Scientist: The site on YolD-like protein mixes greasy isoleucine and leucine side chains with polar groups and arginines, mostly along strands. How does a nanobody cover the hydrocarbon without stranding the polar atoms? Here are the sequences.

Target: MEEKTVSPIKKLTKLVTHTSYQLFDSFVNDTEKIAENVRLQRKFILELQKAATQHSLVILQVRANHKSNKYETLSGWVATKTIEKEVVMIRLRNQGQQLRMIPIEQIERITSLSPAGTQERLSK

Starting nanobody: QVQLQESGGGLVQPGGSLRLSCAASGDTDGIIKVGWYRQSPGKQRELVATITVFGNTEHVYSVKGRFTISRENAKNAWYLQMNSLKPEDTGVYYCHAGRVFRPSSWGQGTQVTVSS

Co-folded model of the target and the binder:
């Protein structure tokens, strides 16, 4: 006796499986990008805290927002000894020593220069 | 972009003095080191003196004791005080700004002529 195969179910299963792979691959890529961003932000925070202790000049390349392709260059000194809420306060070198709050996520590159002559460079 | 404008060159007798100025405008936040270079006719441009963002200076031996590089951080301006000038100091003097995240930049030069 020939049993009616689950052919429509198998087609739906293949379609669901194919769609699940596409969603899974997208999810894995997004998760890896988030994890890499967290690691980079921690490296930036550590470098900024080190620059505060060493009184290093920091030179930052900063996005206007996380989706912008426009960058600006800022320079100055870390104004606080600790970095809270993933923002850094920078006393600007070239704007009357104004304080500027910069979200760490918007930092693209850091160069720090210590008075002793050591230089550190970090980039996303 | 950053723009560098030199000034203060001229004609002076041996033993005289001149003060060169370099003013930066535009995107100056990346500047970490400024130098004065000079070029005599028929020769390559050569370093004269440098100053870092922290005020550390270096002068080439031929000008040490006679020339002094300095800066005015708040105004993005640098100076070369040239004393006891000699005919071999004749040339075009260029300001050079070393930058992070951007290529270095040069001024257009200012002529210094030391002759009797």
């Amino acid at each position: 006796m020939e049993e009616k195969t689950v052919s429509p179910i198998k087609k739906l299963t293949k379609l669901v499986t194919h769609t699940s792979y596409q969603l899974f691959d997208s999810f894995v890529n997004d998760t890896e990008k988030i994890a890499e961003n967290v690691r980079l932000q921690r490296k930036f925070i550590l470098e900024l805290q080190k620059a505060a202790t060493q009184h290093s000049l920091v030179i930052l390349q900063v996005r206007a927002n996380h989706k912008s392709n426009k960058y600006e260059t800022l320079s100055g000194w870390v104004a606080t000894k600790t970095i809270e809420k993933e923002v850094v306060m920078i006393r600007l070198r070239n704007q009357g020593q104004q304080l500027r709050m910069i979200p760490i996520e918007q930092i693209e590159r850091i160069t720090s220069l210590s008075p002793a002559g050591t230089q550190e460079r970090l980039s996303k | 972009q950053v723009q560098l404008q030199e000034s203060g060159g001229g004609l002076v007798q041996p033993g005289g003095s001149l003060r060169l100025s370099c003013a930066a405008s535009g995107d100056t936040d990346g500047i970490i080191k400024v130098g004065w270079y000079r070029q005599s006719p028929g020769k390559q441009r050569e370093l004269v003196a440098t100053i870092t963002v922290f005020g550390n200076t270096e002068h080439v031996y031929s000008v040490k004791g006679r020339f002094t590089i300095s800066r005015e951080n708040a105004k993005n301006a640098w100076y070369l005080q040239m004393n006891s000038l000699k005919p071999e100091d004749t040339g075009v003097y260029y300001c050079h700004a070393g930058r992070v995240f951007r290529p270095s930049s040069w001024g257009q030069g200012t002529q210094v002529t030391v002759s009797s």

Colleague: We can compare variants with the template, the best design so far. All structures and effects here are computed, and none is confirmed by experiment. Mutations are always in the binder, and numbering runs sequentially along each chain, without an antibody scheme.

Scientist: What happens with leucine in place of Asn56 and aspartate in place of Phe101?

Colleague: The variant ranks far worse and has no reliable placement. In the template, CDR2's Asn56 only grazes target Pro115, while CDR3's Phe101 lies against target Ile59, Leu60, Gln61, Arg109 and Ile110. Replacing that ring with a charge is probably costly, though the mutations aren't separated.

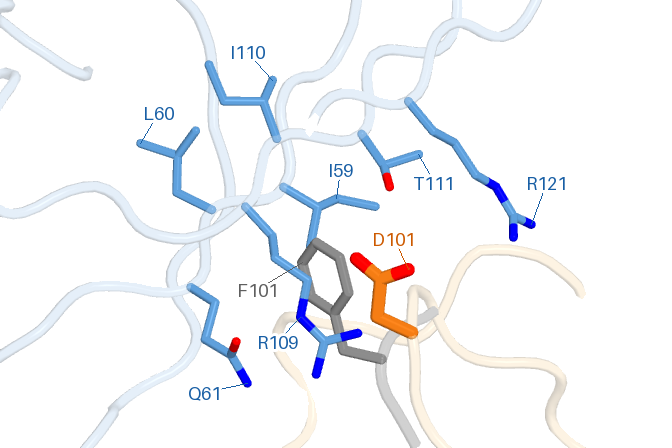
Aspartate replacing Phe101, overlaid on the template's pose near target Ile59, Gln61 and Arg109, with the old side chain gray, the new orange and target residues blue. Only one of the repeated predictions is pictured each time, with dashes for its possible hydrogen bonds; the text counts only contacts that most of the models share.

Scientist: And serine in place of Thr28, with tryptophan in place of Asp29?

Colleague: Predicted affinity falls sharply, and the pose becomes uncertain. In CDR1, Thr28 hardly meets the target, but Asp29 nestles against target Thr73, Leu74 and Ser75, hydrogen bonding to Ser75, Arg93 and Asn94 through side chain or backbone. A bulky indole seems unlikely to preserve that network.

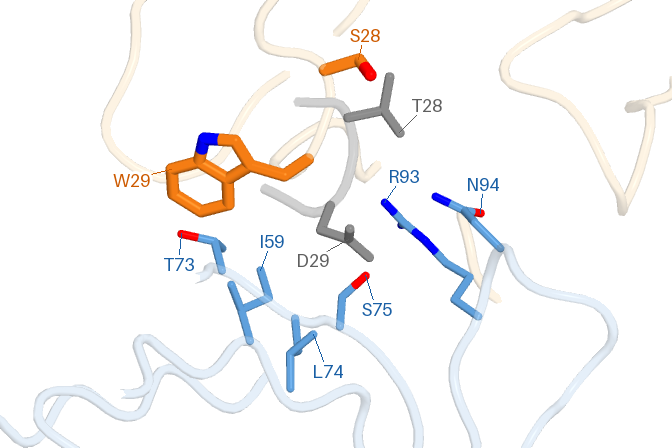
Serine replacing Thr28 and tryptophan replacing Asp29, near target Ser75, Arg93 and Asn94.

Scientist: What about alanine in place of Val100?

Colleague: It ranks worse. Val100 rests on target Ile59 and Thr111, and alanine offers them less hydrocarbon. Without a dependable pose for this variant, that explanation is tentative.

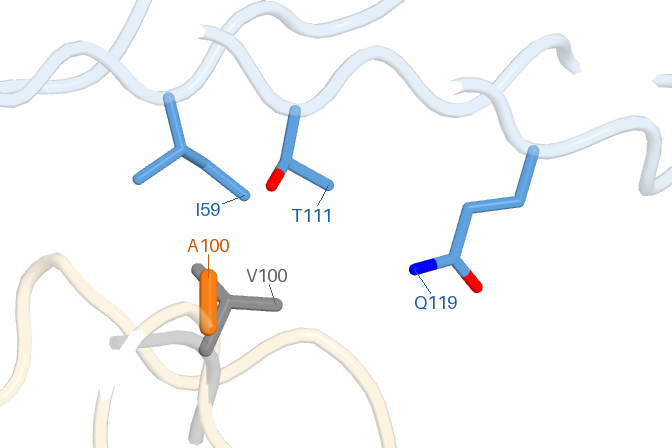
Alanine replacing Val100, near target Ile59 and Thr111.

Scientist: Proline in place of Gly30, together with asparagine in place of Arg102?

Colleague: The modelled interaction gets much weaker, with no trustworthy pose. Gly30 skims target Ile59, Thr73 and Arg93, and Arg102 skims target Gln61. Such light contacts explain little, but proline could distort the backbone beside the binder's Asp29.

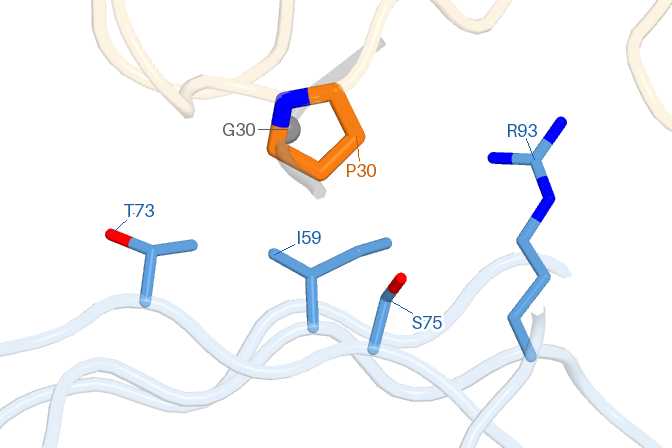
Proline replacing Gly30, near target Ile59, Thr73 and Arg93.

Scientist: How does methionine in place of Ile32 fare?

Colleague: It is predicted to bind more weakly, and its placement is unresolved. Ile32 leans on target Leu113. Methionine is also hydrophobic, so its longer, more flexible shape may be the difficulty.

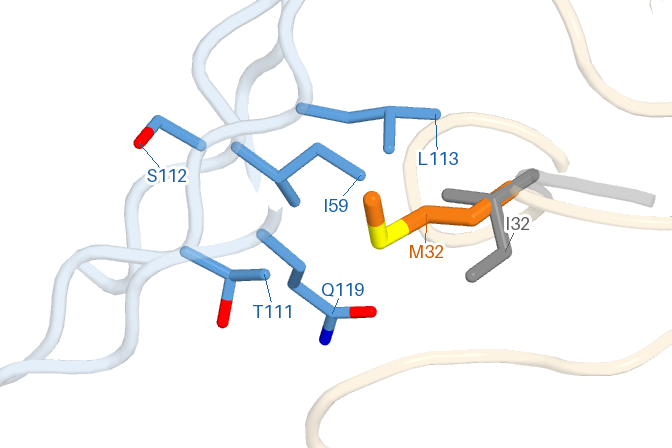
Methionine replacing Ile32, near target Ile59 and Leu113.

Scientist: Take isoleucine in place of Thr28 and asparagine in place of Thr52.

Colleague: That ranks better and becomes the template. Thr28 only brushed target Arg93 and Asn94, whereas Ile28 settles against Asn94. Neither residue at binder position 52 holds a lasting contact, and the binder's Val53 loses touch with Arg93. The added packing may help, but neither mutation is isolated.

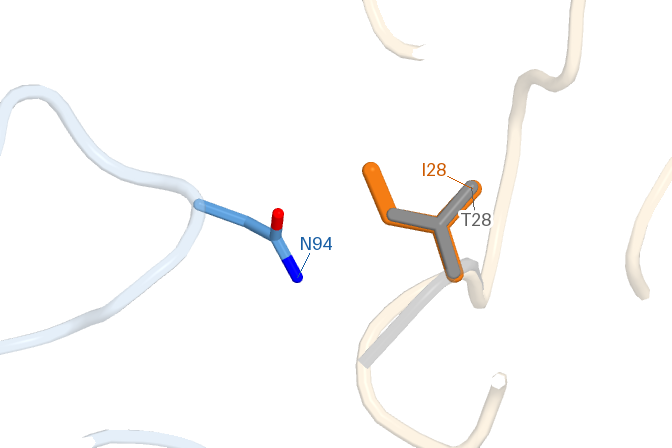
Isoleucine replacing Thr28, beside target Asn94.

Scientist: What of asparagine in place of Asp29 and leucine in place of Phe101?

Colleague: The pair is computed to be strongly unfavorable, leaving no credible pose. Asparagine keeps Asp29's size but turns an acceptor into a donor beside target Ser75 and Asn94. Leucine offers target Ile59 less surface than the ring does. Either could be responsible.

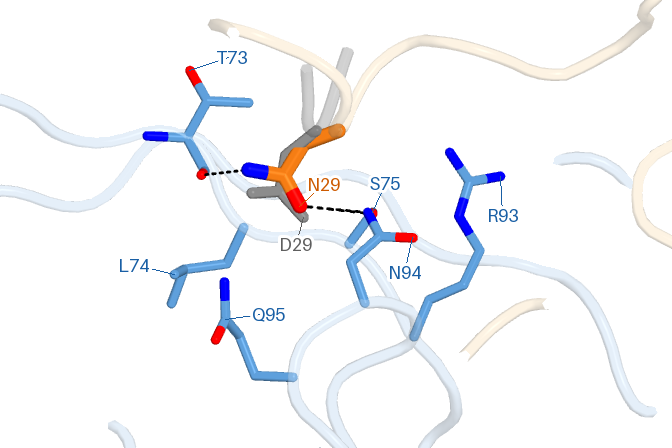
Asparagine replacing Asp29, near target Ser75, Arg93 and Asn94.

Scientist: Threonine in place of Ile31, plus phenylalanine in place of Val100?

Colleague: Predicted affinity falls steeply, and the binder's position is unclear. Ile31 bonds to target Arg93 through its backbone, which threonine could in principle also do. Val100 sits against target Thr111, where a ring may be too large.

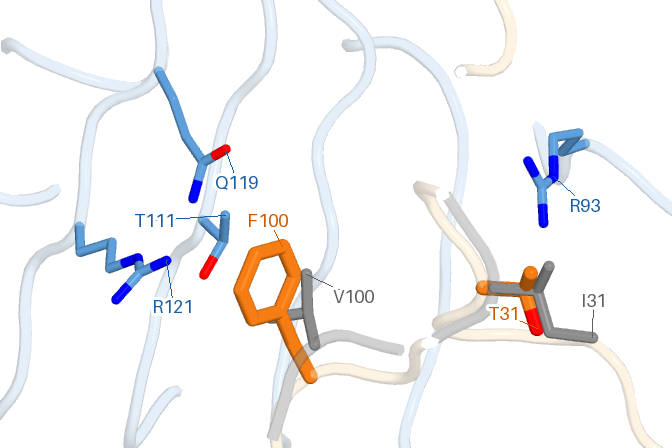
Threonine replacing Ile31 and phenylalanine replacing Val100, near target Arg93 and Thr111.

Scientist: Suppose we have alanine in place of both Gly30 and Val100.

Colleague: The variant ranks worse. Ala30 still grazes target Ile59 and Thr73, but no longer Arg93. Ala100 keeps target Thr111 and adds Ile59, and the binder's Phe101 also reaches Thr111. These contacts don't account for the decline.

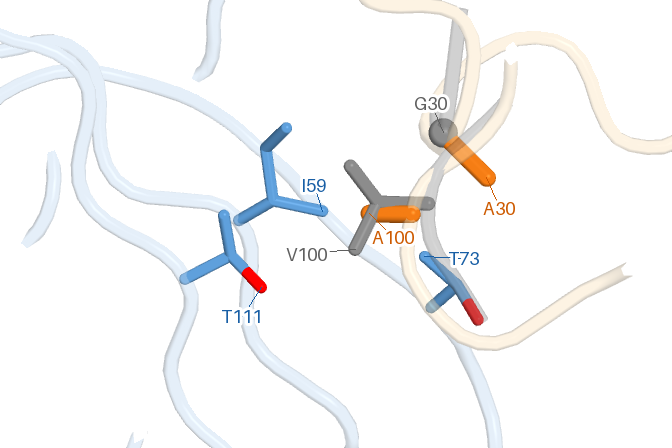
Alanine replacing Gly30 and Val100, near target Ile59, Thr73 and Thr111.

Scientist: And alanine in place of Val100 alone, on this template?

Colleague: The modelled interaction gets weaker. Valine touches target Thr111, while alanine touches Ile59 instead. Perhaps a lone methyl group fills this spot less well.

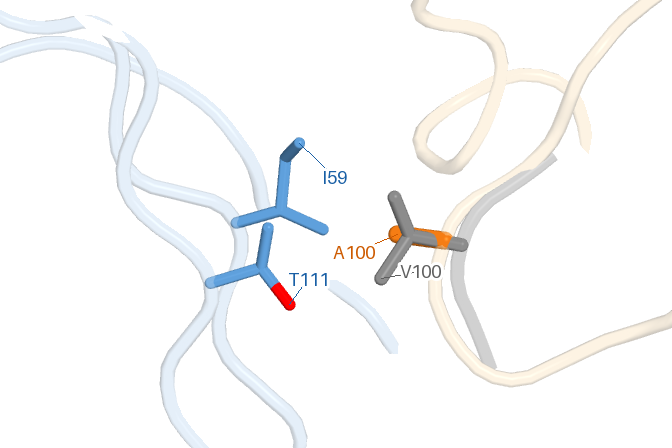
Alanine replacing Val100, beside target Ile59 and Thr111.

Scientist: What comes of glutamate in place of Val53 and glycine in place of Pro103?

Colleague: Predicted affinity rises, and both mutations enter the template. Like valine, Glu53 contacts target Leu57, but it also reaches Trp77 and forms a salt bridge with Arg93. The binder's Asn52 now meets target Leu113, and its Phe54 adds contacts including target Ser56. Position 103 stays off the target. Charge pairing is a plausible cause, though glycine could contribute by loosening CDR3.

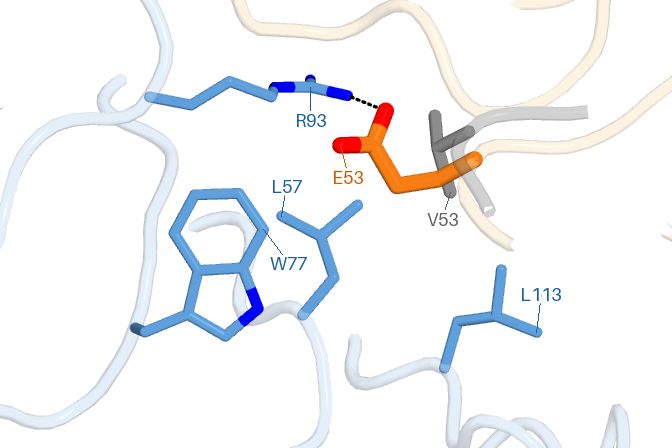
Glutamate replacing Val53, near target Leu57, Trp77 and Arg93.

Scientist: Tryptophan in place of Ile31, with glutamine in place of Val100?

Colleague: This ranks far worse and yields no reliable complex. Tryptophan might disturb the backbone bond from Ile31 to target Arg93. Glutamine would bring a longer, polar group to where Val100 meets target Ile59 and Thr111.

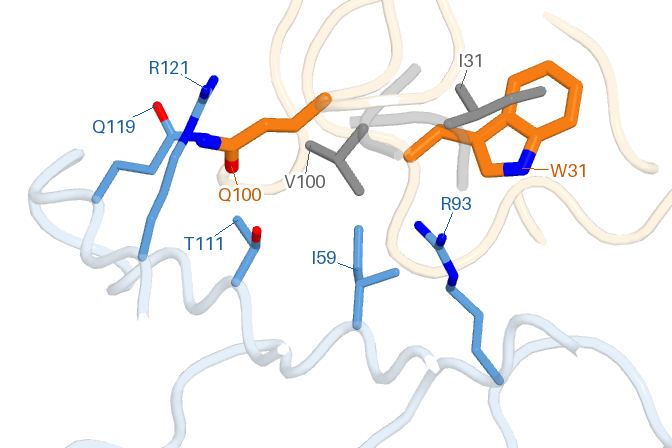
Tryptophan replacing Ile31 and glutamine replacing Val100, overlaid on the template's pose near target Ile59, Arg93 and Thr111.

Scientist: How about valine in place of Phe54 and histidine in place of Val100?

Colleague: It is predicted to bind far more weakly, with its pose in doubt. Phe54 spreads over target Ser56, Leu57, Leu113, Ser114 and Pro115, and Val100 covers target Ile59 and Thr111. One side chain shrinks and the other grows more polar and bulky, so this variant alone can't assign the loss.

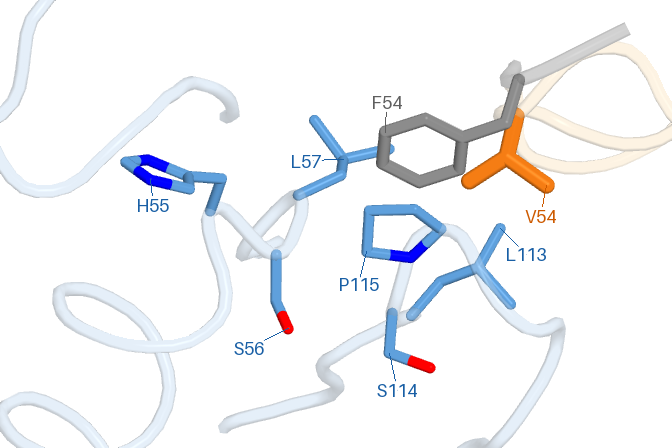
Valine replacing Phe54, overlaid on the template's pose near target Leu57, Leu113 and Pro115.

Scientist: Consider glutamate in place of Asp29 and threonine in place of Phe101.

Colleague: The modelled interaction gets far weaker, and no placement is convincing. Glutamate keeps Asp29's charge but may overreach target Ser75 and Asn94. Threonine could hardly span Phe101's patch around target Ile59 and Gln61. Their effects remain entangled.

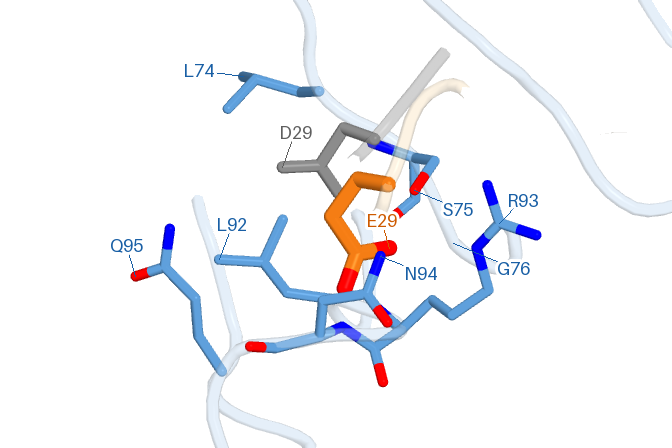
Glutamate replacing Asp29, overlaid on the template's pose near target Ser75, Arg93 and Asn94.

Scientist: What about glutamate in place of Lys33 and asparagine in place of Glu58?

Colleague: They are computed to be very unfavorable. Neither position holds a contact with the target, before or after. Yet the binder's Ile32 and Asn52 both lose target Leu113, although its Glu53 adds packing against target Arg93. I infer an indirect shift of the loops.

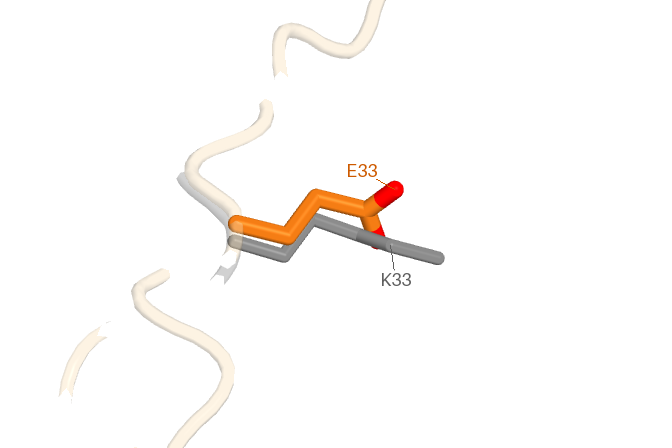
Glutamate replacing Lys33, with no target residue close enough to draw.

Scientist: And valine in place of Phe54 by itself?

Colleague: It ranks better and is carried forward. Val54 keeps target Leu113 and Pro115 while giving up Ser56, Leu57 and Ser114, and the binder's Glu53 loses Leu57. However, the binder's Asn56 gains a hydrogen bond to the backbone of target Gly117, perhaps because the smaller side chain lets CDR2 reseat. This also points to histidine at position 100 as the problem in the earlier pairing.

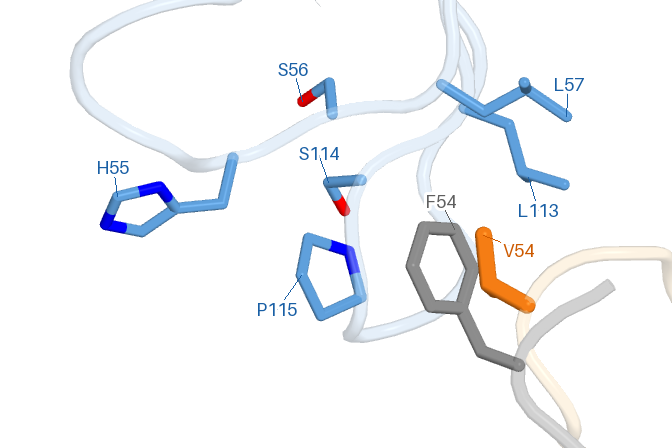
Valine replacing Phe54, near target Leu57, Leu113 and Pro115.

Scientist: Valine in place of Ile32, along with histidine in place of Asn52?

Colleague: Predicted affinity falls a long way. Ile32 reaches target Ile59, Leu113 and Gln119, but the shorter valine retains only Leu113. His52 lacks asparagine's contact with Leu113, and the binder's Asn56 loses its bonds to the backbone of target Pro115 and Gly117. Both loops appear to fit less closely, whichever mutation drives it.

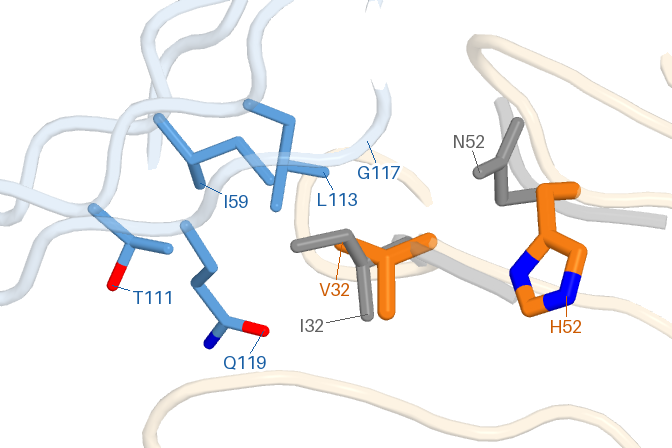
Valine replacing Ile32 and histidine replacing Asn52, near target Ile59, Leu113 and Gln119.

Scientist: What happens with serine in place of Gly98 and alanine in place of Val100?

Colleague: The ranking is essentially unchanged, and the template stays. Position 98 remains off the target, and Ala100 touches target Ile59 and Thr111 as valine does. Alanine's earlier penalty seems to depend on context, either the serine or the altered template.

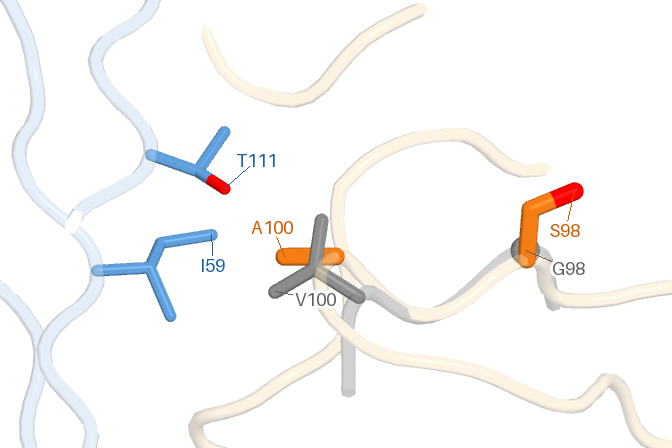
Serine replacing Gly98 and alanine replacing Val100, near target Ile59 and Thr111.

Scientist: And methionine in place of Phe101?

Colleague: That variant is predicted to bind much more weakly and has no dependable pose. Phe101 covers target Ile59, Leu60, Gln61, Thr73 and Arg109. With the mutation isolated, hydrophobicity alone looks insufficient, and the broad, rigid ring probably matters.

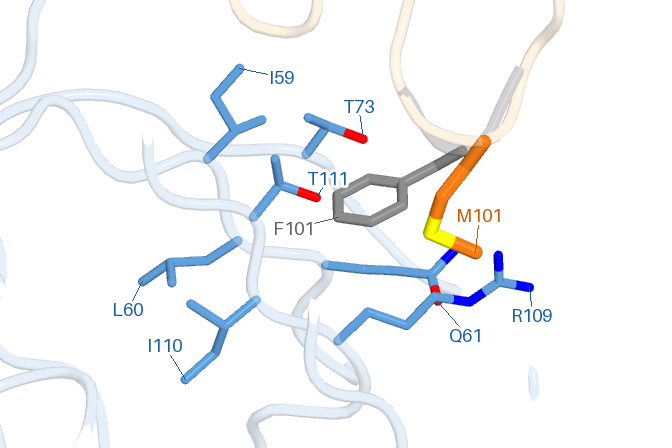
Methionine replacing Phe101, overlaid on the template's pose near target Ile59, Gln61 and Arg109.

Scientist: Which design comes out best overall?

Colleague: The one carrying Ile28, Asn52, Glu53, Val54 and Gly103. It ranks far better than the start, and its interface is predicted with confidence.

Its sequence is: QVQLQESGGGLVQPGGSLRLSCAASGDIDGIIKVGWYRQSPGKQRELVATINEVGNTEHVYSVKGRFTISRENAKNAWYLQMNSLKPEDTGVYYCHAGRVFRGSSWGQGTQVTVSS

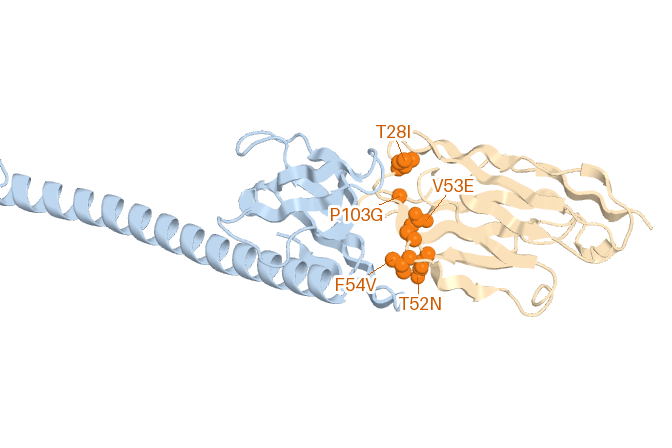
The final complex, with the target pale blue, the binder pale orange and side chains that differ from the start as orange spheres.

Scientist: So what does this target want from a binder?

Colleague: The predictions favor an aromatic ring at binder position 101, over the target strand bearing Ile59, with a small hydrophobic neighbor, preferably valine, at 100. In CDR1 they favor Ile32 against target Leu113, Ile28 against target Asn94, and Asp29 bonding to target Ser75 and Asn94, although Asp29 is never changed alone. The backbones of binder residues 29 and 31 hold target Arg93.

In CDR2 they favor Glu53 paired with that arginine, which also has the like-charged binder Arg71 nearby. Compact Val54 and Asn52 meet target Leu113, while binder Asn56 bonds to the backbone of target Pro115 and Gly117.

They argue against removing the ring at 101, putting large or polar groups at 100, or reshaping Ile32. Changes at binder positions 29 to 31, and to the Lys33 and Glu58 pair, also look risky, though that evidence comes only from combined mutations.